User: The target is the mitochondrial serine/threonine-protein phosphatase PGAM5.

Target sequence: MRDPKSLVKPMKPDNESNQNTYHEQLINKTAKATRHIILIRHGQYNVEAKTDADGTLTNLGRQQAEATGKRLQELGFPYTLLVHSTMTRAQETAKIIEKSLKNIKVKCDPILNEGSPIQPEPPSSNWKPEVNYYRDGPRIEAAFRKYFHRADFSQKNDSYTILVCHANVIRYFVCRALQFPPKSWLRLSLNHASITWVTIYPDGIVKLWVFGESGHMKPQLIS

Starting nanobody, numbered sequentially rather than by an antibody scheme: DVQLVESGGGLVHPGGSLRLSCAASGRTSSLYLTGWFRQAPGKDREFVAAISRDGGDRYYADSVQGRFTISRDNDKNSVYLQMNSLKPEDTAVYYCAANEGYDGDSVGAKFAYWGRGTQVTVSS

Structure prediction before any mutation:
Amino acid sequence: MRDPKSLVKPMKPDNESNQNTYHEQLINKTAKATRHIILIRHGQYNVEAKTDADGTLTNLGRQQAEATGKRLQELGFPYTLLVHSTMTRAQETAKIIEKSLKNIKVKCDPILNEGSPIQPEPPSSNWKPEVNYYRDGPRIEAAFRKYFHRADFSQKNDSYTILVCHANVIRYFVCRALQFPPKSWLRLSLNHASITWVTIYPDGIVKLWVFGESGHMKPQLIS
Amino acid sequence: DVQLVESGGGLVHPGGSLRLSCAASGRTSSLYLTGWFRQAPGKDREFVAAISRDGGDRYYADSVQGRFTISRDNDKNSVYLQMNSLKPEDTAVYYCAANEGYDGDSVGAKFAYWGRGTQVTVSS
């Protein structure tokens, strides 16, 4: 089981400092701030689309994203950053949410794209399962490490980062963050445009407040 | 392999309701989405609705949102389409279809399994 303090920010890819001591140096320093990670699954989309470009949101998906954006506004947290995957359905969801969150910095990051993190237990399907996990697993793990870590000791204020991404990566991130067996990811379920809120405290303790929350949506919007 | 059998089609007046059933048999544990497409005379086949194996994801075409509800009964290995407030434009042959895969990996997923279709006619 991971020591909470070992949940440290990864080294930047082009950092030429001594990699062998980076992790050890950060473990021994106390963070001052709490990091909040708010995960949004994209809205319902045209699931029959043959290309990512055609995988746009349905009208229902747009309404779901609007409801979620309004809910995030009502919560009133000091959101500092919104990052979305580069897939069309996530970009569209993020753009709708952004309208409710004035002056938020927005970035895209393909590391958050959908994929197949690890073979689930129990298995759901075997159609090309190994090539998908070999292709996507390392990337999704890197995405987890990029975003799910305790604050650097230089961070003075709490942060609220919104990640607009996908069902599989959100399921995997939560399992990894809470140290559940990673293979259990498909046992978690979350609706389109749902809200998942994870907090990483200065000591590296992780808490899940809500997974897949949809209570801000009227029942007819839920999918 | 996987077999899909539709039932419940028929004739109904505008504003009426119908419930379609799709019974799945065979190697159904490999399926991710099961749902419905429809094809009106002279038109391309179009997506209507789909539901994931665990029932956690539901998808609707814009043209049926709010009027149609997809559901499943895992004990009977069946998927249902409740069609309310039917319009003449809903007249089509309705096909049950399914794809393989898993939740969230579905862009470009091929709907490889198809039923023979059931006719739905909405007319006054």
């Amino acid at each position: 089981m991971r020591d909470p303090k070992s949940l440290v920010k990864p080294m930047k890819p082009d950092n030429e400092s001594n990699q062998n001591t980076y992790h050890e140096q950060l473990i021994n320093k106390t963070a001052k701030a709490t990091r909040h990670i708010i995960l949004i699954r994209h809205g319902q989309y045209n699931v029959e689309a043959k290309t990512d470009a055609d995988g746009t949101l349905t009208n229902l998906g747009r309404q779901q994203a609007e409801a979620t954006g309004k809910r995030l506004q009502e919560l009133g947290f000091p959101y500092t950053l919104l990052v979305h995957s580069t897939m069309t359905r996530a970009q569209e969801t993020a753009k709708i949410i952004e309208k409710s969150l004035k002056n938020i910095k927005v970035k895209c990051d393909p590391i958050l794209n959908e994929g197949s993190p690890i073979q689930p237990e129990p298995p759901s399907s075997n159609w090309k399962p190994e090539v998908n996990y070999y292709r996507d697993g390392p990337r999704i793990e890197a995405a987890f490490r990029k975003y799910f870590h305790r604050a650097d000791f230089s961070q003075k204020n709490d942060s609220y980062t919104i990640l607009v991404c996908h069902a599989n990566v959100i399921r995997y991130f939560v399992c990894r963050a809470l140290q559940f067996p990673p293979k259990s990811w498909l046992r978690l379920s979350l609706n389109h445009a749902s809200i998942t809120w994870v907090t990483i405290y200065p000591d590296g303790i992780v808490k899940l407040w809500v997974f897949g929350e949809s209570g801000h949506m009227k029942p007819q919007l839920i999918s | 392999d996987v077999q899909l059998v539709e039932s419940g089609g028929g004739l109904v007046h505008p504003g009426g309701s119908l419930r379609l059933s799709c019974a799945a048999s065979g190697r159904t544990s490999s399926l991710y989405l099961t749902g419905w497409f429809r094809q009106a005379p002279g038109k391309d086949r179009e997506f209507v609705a789909a539901i994931s194996r665990d029932g956690g994801d539901r998808y609707y075409a814009d043209s049926v949102q709010g009027r149609f509800t997809i559901s499943r009964d895992n004990d009977k290995n069946s998927v249902y389409l409740q069609m309310n407030s039917l319009k003449p434009e809903d007249t089509a042959v309705y096909y049950c279809a399914a794809n393989e895969g898993y939740d969230g990996d579905s862009v470009g997923a091929k709907f490889a399994y198809w039923g023979r279709g059931t006719q739905v006619t909405v007319s006054s």

Model: Every structure and binding outcome discussed here is computed, not measured.

User: The binder's Y102, in CDR3, lies against the target's S116 and hydrogen-bonds to S116 and N132. Is Y102H predicted to bind more strongly, more weakly or about the same?

Model: About the same, so the starting design remains the parent. Histidine only grazes the target's S116, S124, Y133, N168 and L186, and binder D103 loses its salt bridge to target R171. The tyrosine's hydrogen bonds seem to contribute little.

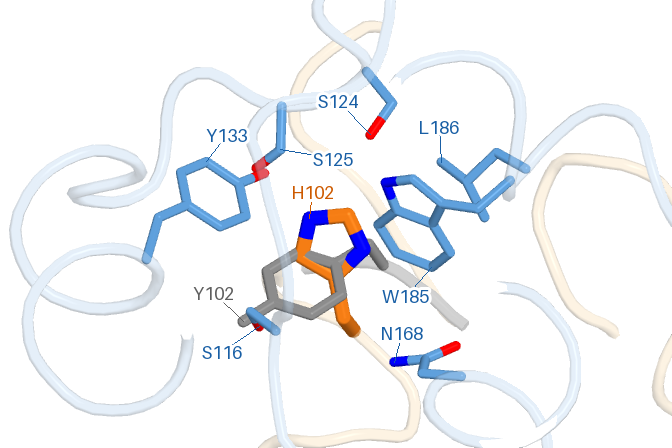
Y102H, with the old side chain gray, the new one orange, and target residues including S116, Y133 and N168 blue. These views use one predicted model apiece and draw its polar contacts as dashes; the text follows the consensus of the predictions, so the two can differ.

User: Binder L33, in CDR1, rests on target V47, while D105, in CDR3, brushes target N132 and R135. Is L33W/D105Q an upgrade or a downgrade?

Model: A large predicted downgrade. The mutant has no reliable placement on the target. Tryptophan may be too bulky beside V47, but neither mutation can be blamed alone.

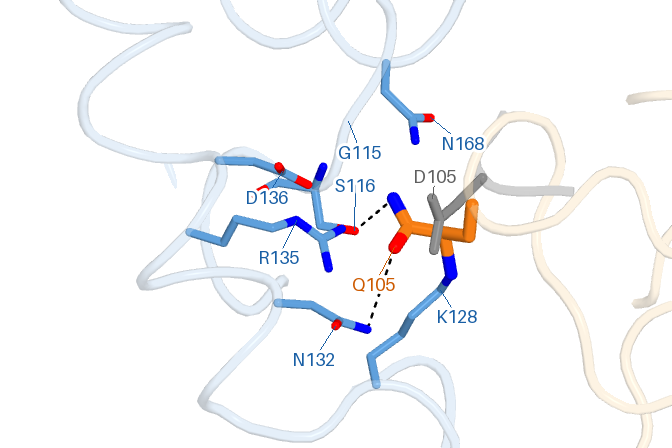
D105Q, with target residues including N132, R135 and D136.

User: Binder D57, in CDR2, forms a salt bridge with target R41. What happens to binding with D57S?

Model: Predicted binding increases, and this mutant becomes the parent. Serine hydrogen-bonds to R41. Binder D54 takes over from D103 in pairing with target R171, and binder R58 trades a backbone hydrogen bond to target Q44 for a hydrogen bond to N191. A small neutral group may satisfy R41 at less cost than a carboxylate, which is hard to strip of water.

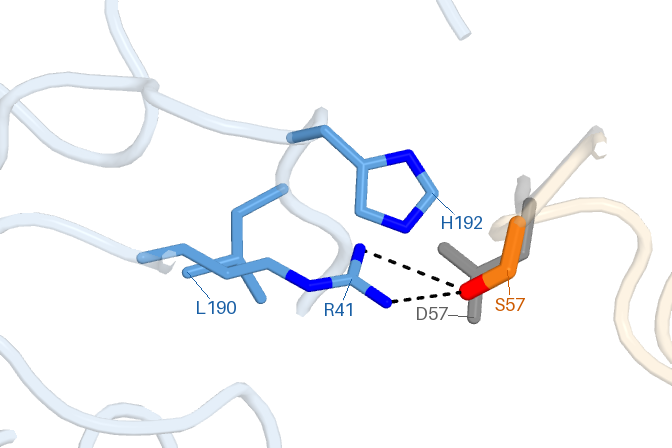
D57S, with target R41, L190 and H192.

User: Besides bonding to target N191, binder R58 lies against S223 and makes a backbone hydrogen bond to it. K110, in CDR3, has no stable contact. Where does R58L/K110Y fall: stronger, weaker or unchanged?

Model: Much weaker in the prediction, with no dependable binding arrangement. Losing arginine's polar contacts is a plausible cause, though K110Y could contribute.

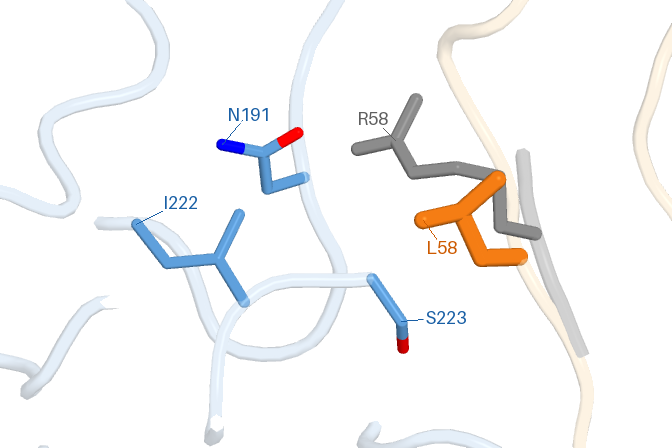
R58L, with target N191, I222 and S223.

User: Binder L33 sits on target V47, and G108, in CDR3, skims target A49 and K50. Is L33K/G108P a step up or down?

Model: A predicted step down. Lysine still rests on V47, and proline only brushes the target's Y45, V47 and A49. A charge beside valine or a stiffened loop could each be costly, and this pair does not separate them.

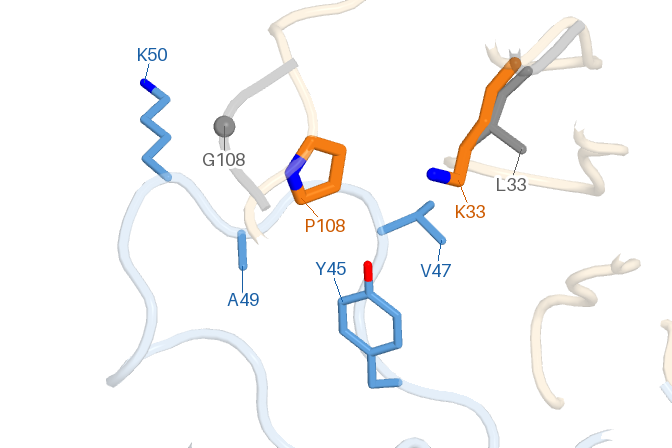
L33K/G108P, with target Y45, V47, A49 and K50.

User: Suppose only that glycine near target A49 and K50 changes, as G108D. What does binding do?

Model: It is predicted to decrease. Aspartate finds no lasting partner, despite the nearby lysine. Binder R53 also loses its contacts with target S124, and binder R58 its bond to N191, suggesting that the change disturbs how CDR2 sits.

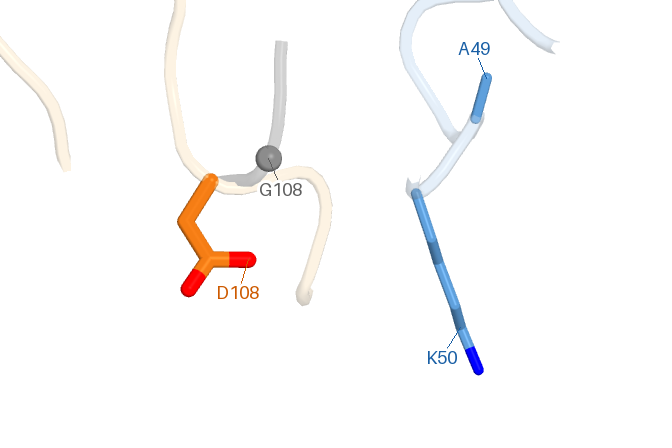
G108D, with target A49 and K50.

User: Binder G101, in CDR3, lightly touches target W127. Does G101E make a stronger binder, a weaker one or no difference?

Model: A weaker one, as modelled. Glutamate lies against target K128 without forming a salt bridge, and binder R53 shifts from target S124 to S125 and N126, losing a hydrogen bond. The new contacts may not repay that rearrangement.

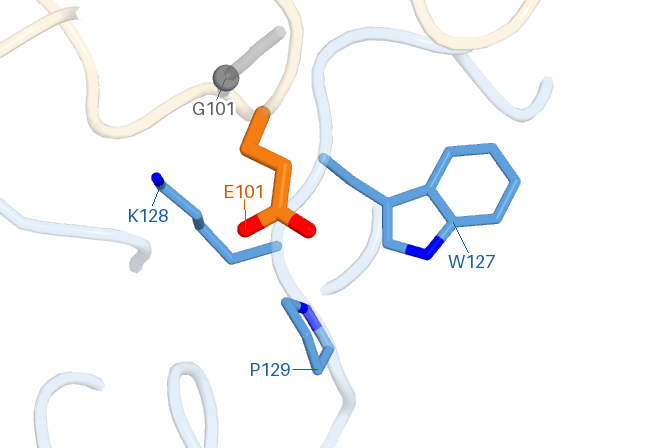
G101E, with target W127, K128 and P129.

User: Binder G55, in CDR2, has no regular partner, and Y102 now rests on target S116 and Y133. Is G55L/Y102F an upgrade or a downgrade?

Model: A predicted upgrade, and both mutations join D57S in the parent. Leucine nestles against target R171 and S189, while phenylalanine makes no consistent contact. Binder R58 regains its backbone bond to target Q44 but loses N191, and binder D62 gains a bond to target N59. Leucine may help by covering unused surface, although its effect is not isolated from Y102F.

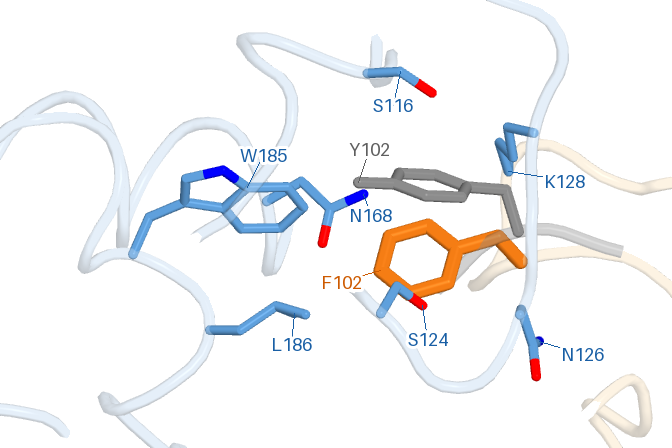
Y102F, with target residues including S116, S124 and N126.

User: In this parent, binder G108 just grazes target A49. What happens if I introduce G108S?

Model: Predicted binding decreases. Serine merely grazes target K50, so the contacts do not explain the loss. The loop may need a backbone shape that glycine adopts most easily.

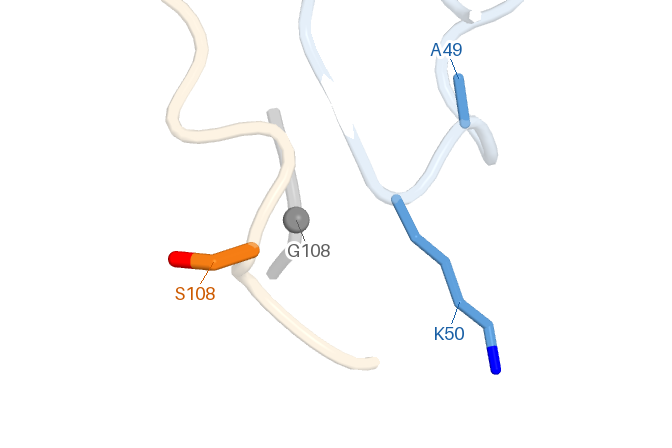
G108S, with target A49 and K50.

User: Binder L55 lies against target R171 and S189, and binder S57 hydrogen-bonds to R41. How would you sort L55E/S57D: stronger, weaker or unchanged?

Model: Far weaker, by prediction. Glutamate contacts target L186 instead, and aspartate restores the R41 salt bridge. New hydrogen bonds form to the target's S124, S125 and W127, but binder R58 loses its Q44 bond and S223 packing. Two added negative charges may pull CDR2 out of its favored position.

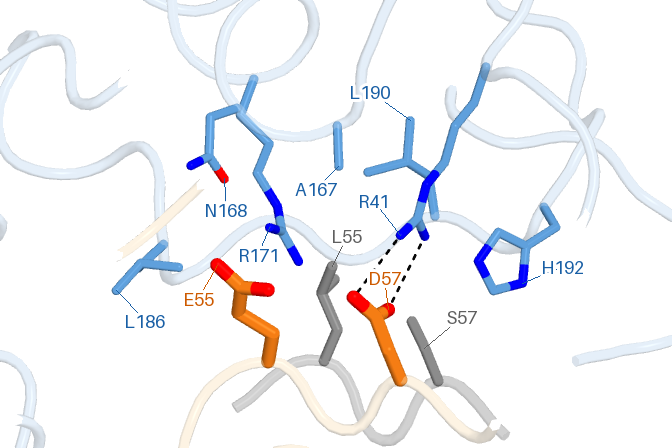
L55E/S57D, with target residues including R41, R171 and L186.

User: Is G108M, at the binder glycine skimming target A49, an improvement or a setback?

Model: A predicted setback. Methionine reaches the target's Y45, A49, K50 and T51, while binder V107 loses its contact with T51. The extra packing apparently cannot make up for glycine's small size or flexibility.

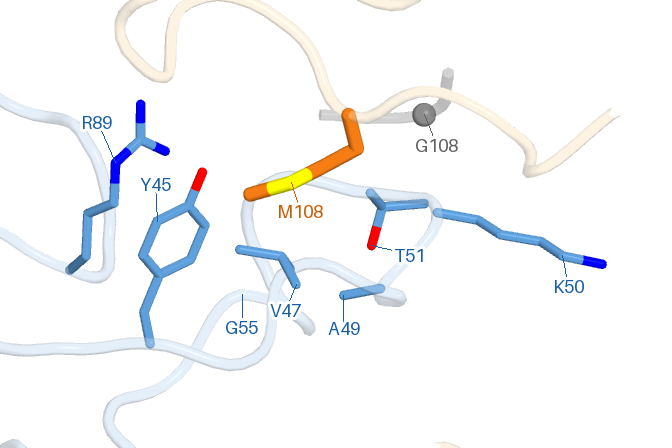
G108M, with target residues including Y45, A49, K50 and T51.

User: Binder R58 makes backbone hydrogen bonds to target Q44 and S223 and leans on S223. How does binding respond to R58N?

Model: It is predicted to fall sharply. Asparagine keeps the S223 contacts but not the Q44 bond. Binder F47 also leaves target E48, and binder L55 leaves S189. The long arginine may help seat the wider interface, which would also fit the result for R58L/K110Y.

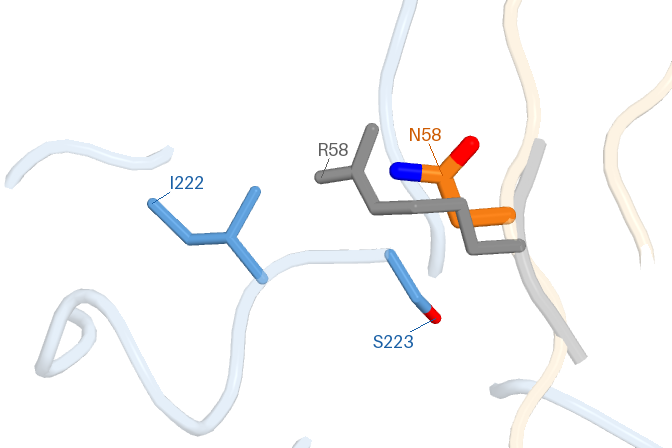
R58N, with target I222 and S223.

User: Binder Y59, in CDR2, sits among target Q44, Y45, V47 and H192. Which bin does Y59S belong in: stronger, weaker or no change?

Model: Weaker, by a large predicted margin. No convincing complex emerges, probably because serine is too small to fill the space the aromatic ring occupies.

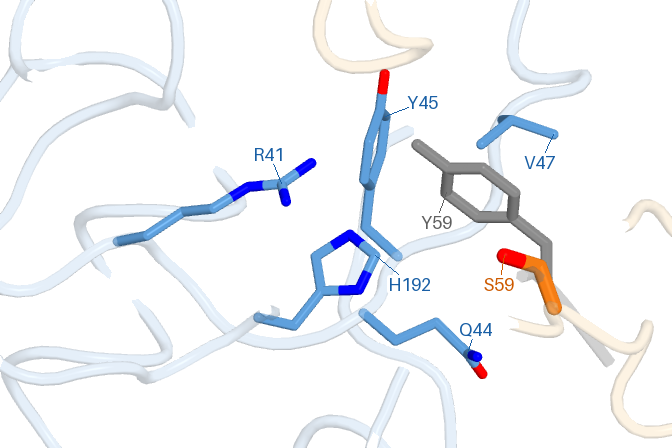
Y59S, with target R41, Q44, Y45, V47 and H192.

User: Y59F/G108D keeps a ring at that site and replaces the glycine beside target A49. Upgrade or downgrade?

Model: A large predicted downgrade, again without a trustworthy placement. G108D alone does less harm in an earlier parent, so the tyrosine hydroxyl may matter, but Y59F is not isolated here.

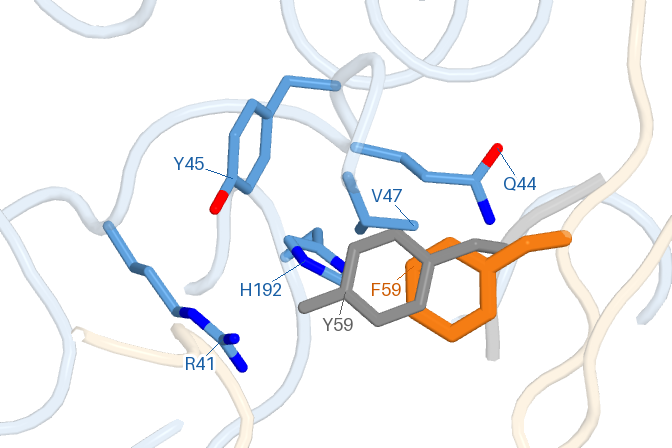
Y59F, with target R41, Q44, Y45, V47 and H192.

User: Binder N99, in CDR3, has no persistent contact with the target. What happens to binding with N99A?

Model: Predicted binding increases, and this mutant becomes the parent. Alanine has no stable target contact either. However, binder A109 gains a backbone-to-backbone hydrogen bond with target V47, and binder L55 a backbone bond to S189, while binder Y59 and Y60 lose contacts with Q44. The benefit looks indirect, perhaps from letting CDR3 settle differently.

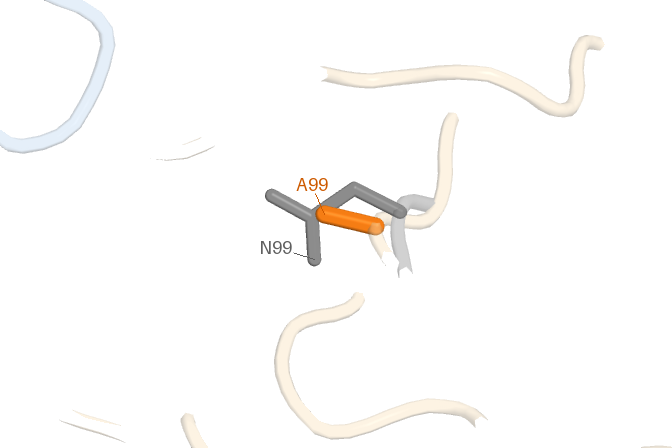
N99A, with no target residue close enough to be drawn.

User: Binder S30, in CDR1, brushes target S125 and N126, and binder G108 brushes V47 and A49. Is S30A/G108S stronger, weaker or unchanged?

Model: Weaker in the prediction. Alanine keeps the same light contacts, while serine hydrogen-bonds to the backbone of target A49 and lies against A49 and K50. Those gains do not explain the decline, but the earlier G108S result points to the loss of glycine.

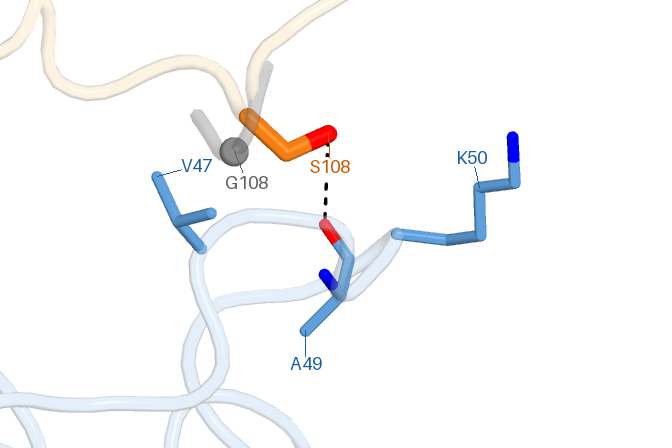
G108S, with target V47, A49 and K50.

User: Binder S57 still hydrogen-bonds to target R41. Is S57D alone a step up or down?

Model: A large predicted step down, even though aspartate forms the R41 salt bridge and touches target H192. This agrees with both earlier comparisons at this position. Partly burying the charge may cost more than the salt bridge returns.

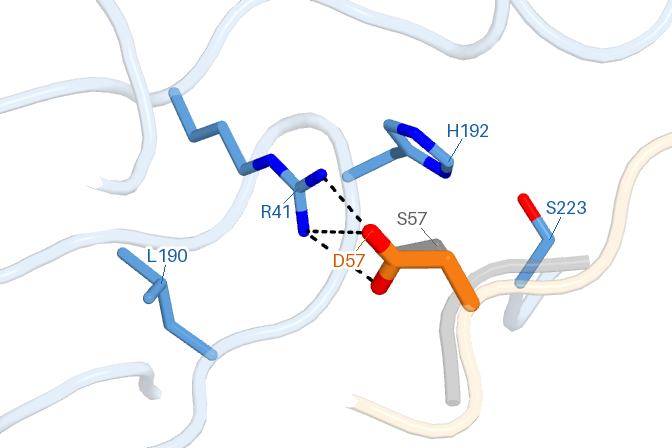
S57D, with target R41, L190, H192 and S223.

User: Which design comes out best overall?

Model: The G55L/D57S/N99A/Y102F mutant, which is predicted to bind far better than the starting nanobody and has a confidently modelled interface.

Its sequence: DVQLVESGGGLVHPGGSLRLSCAASGRTSSLYLTGWFRQAPGKDREFVAAISRDLGSRYYADSVQGRFTISRDNDKNSVYLQMNSLKPEDTAVYYCAAAEGFDGDSVGAKFAYWGRGTQVTVSS

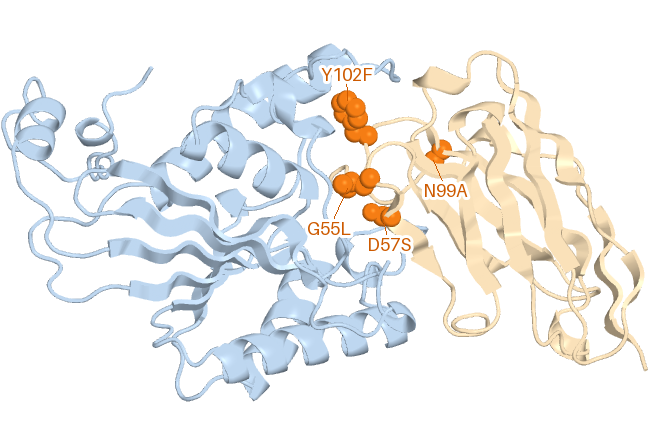
The whole final complex, with the target pale blue, the binder pale orange and the side chains that differ from the start as orange spheres.

User: What does this target want from a binder?

Model: The predictions favor an interface built around CDR2. That means a small, neutral hydrogen-bonding side chain at 57 facing target R41, arginine at 58 by Q44 and S223, and tyrosine at 59 against Y45, V47 and H192. Leucine at 55, on target R171 and S189, is favored together with phenylalanine at 102, which in the final model rests on target S116, S124 and N126.

In CDR3, they also favor alanine over asparagine at 99 and glycine at 108, with backbone hydrogen bonds from binder D103 to target N168 and from binder A109 to target V47. The binder's L33 and F47 also cover V47, while its framework residues D62 and Q65 meet target N59 and L60.

They argue against aspartate at 57, glutamate at 101, shortening binder R58 or Y59, and replacing G108. On this surface, an added salt bridge or extra packing does not by itself mean better predicted binding.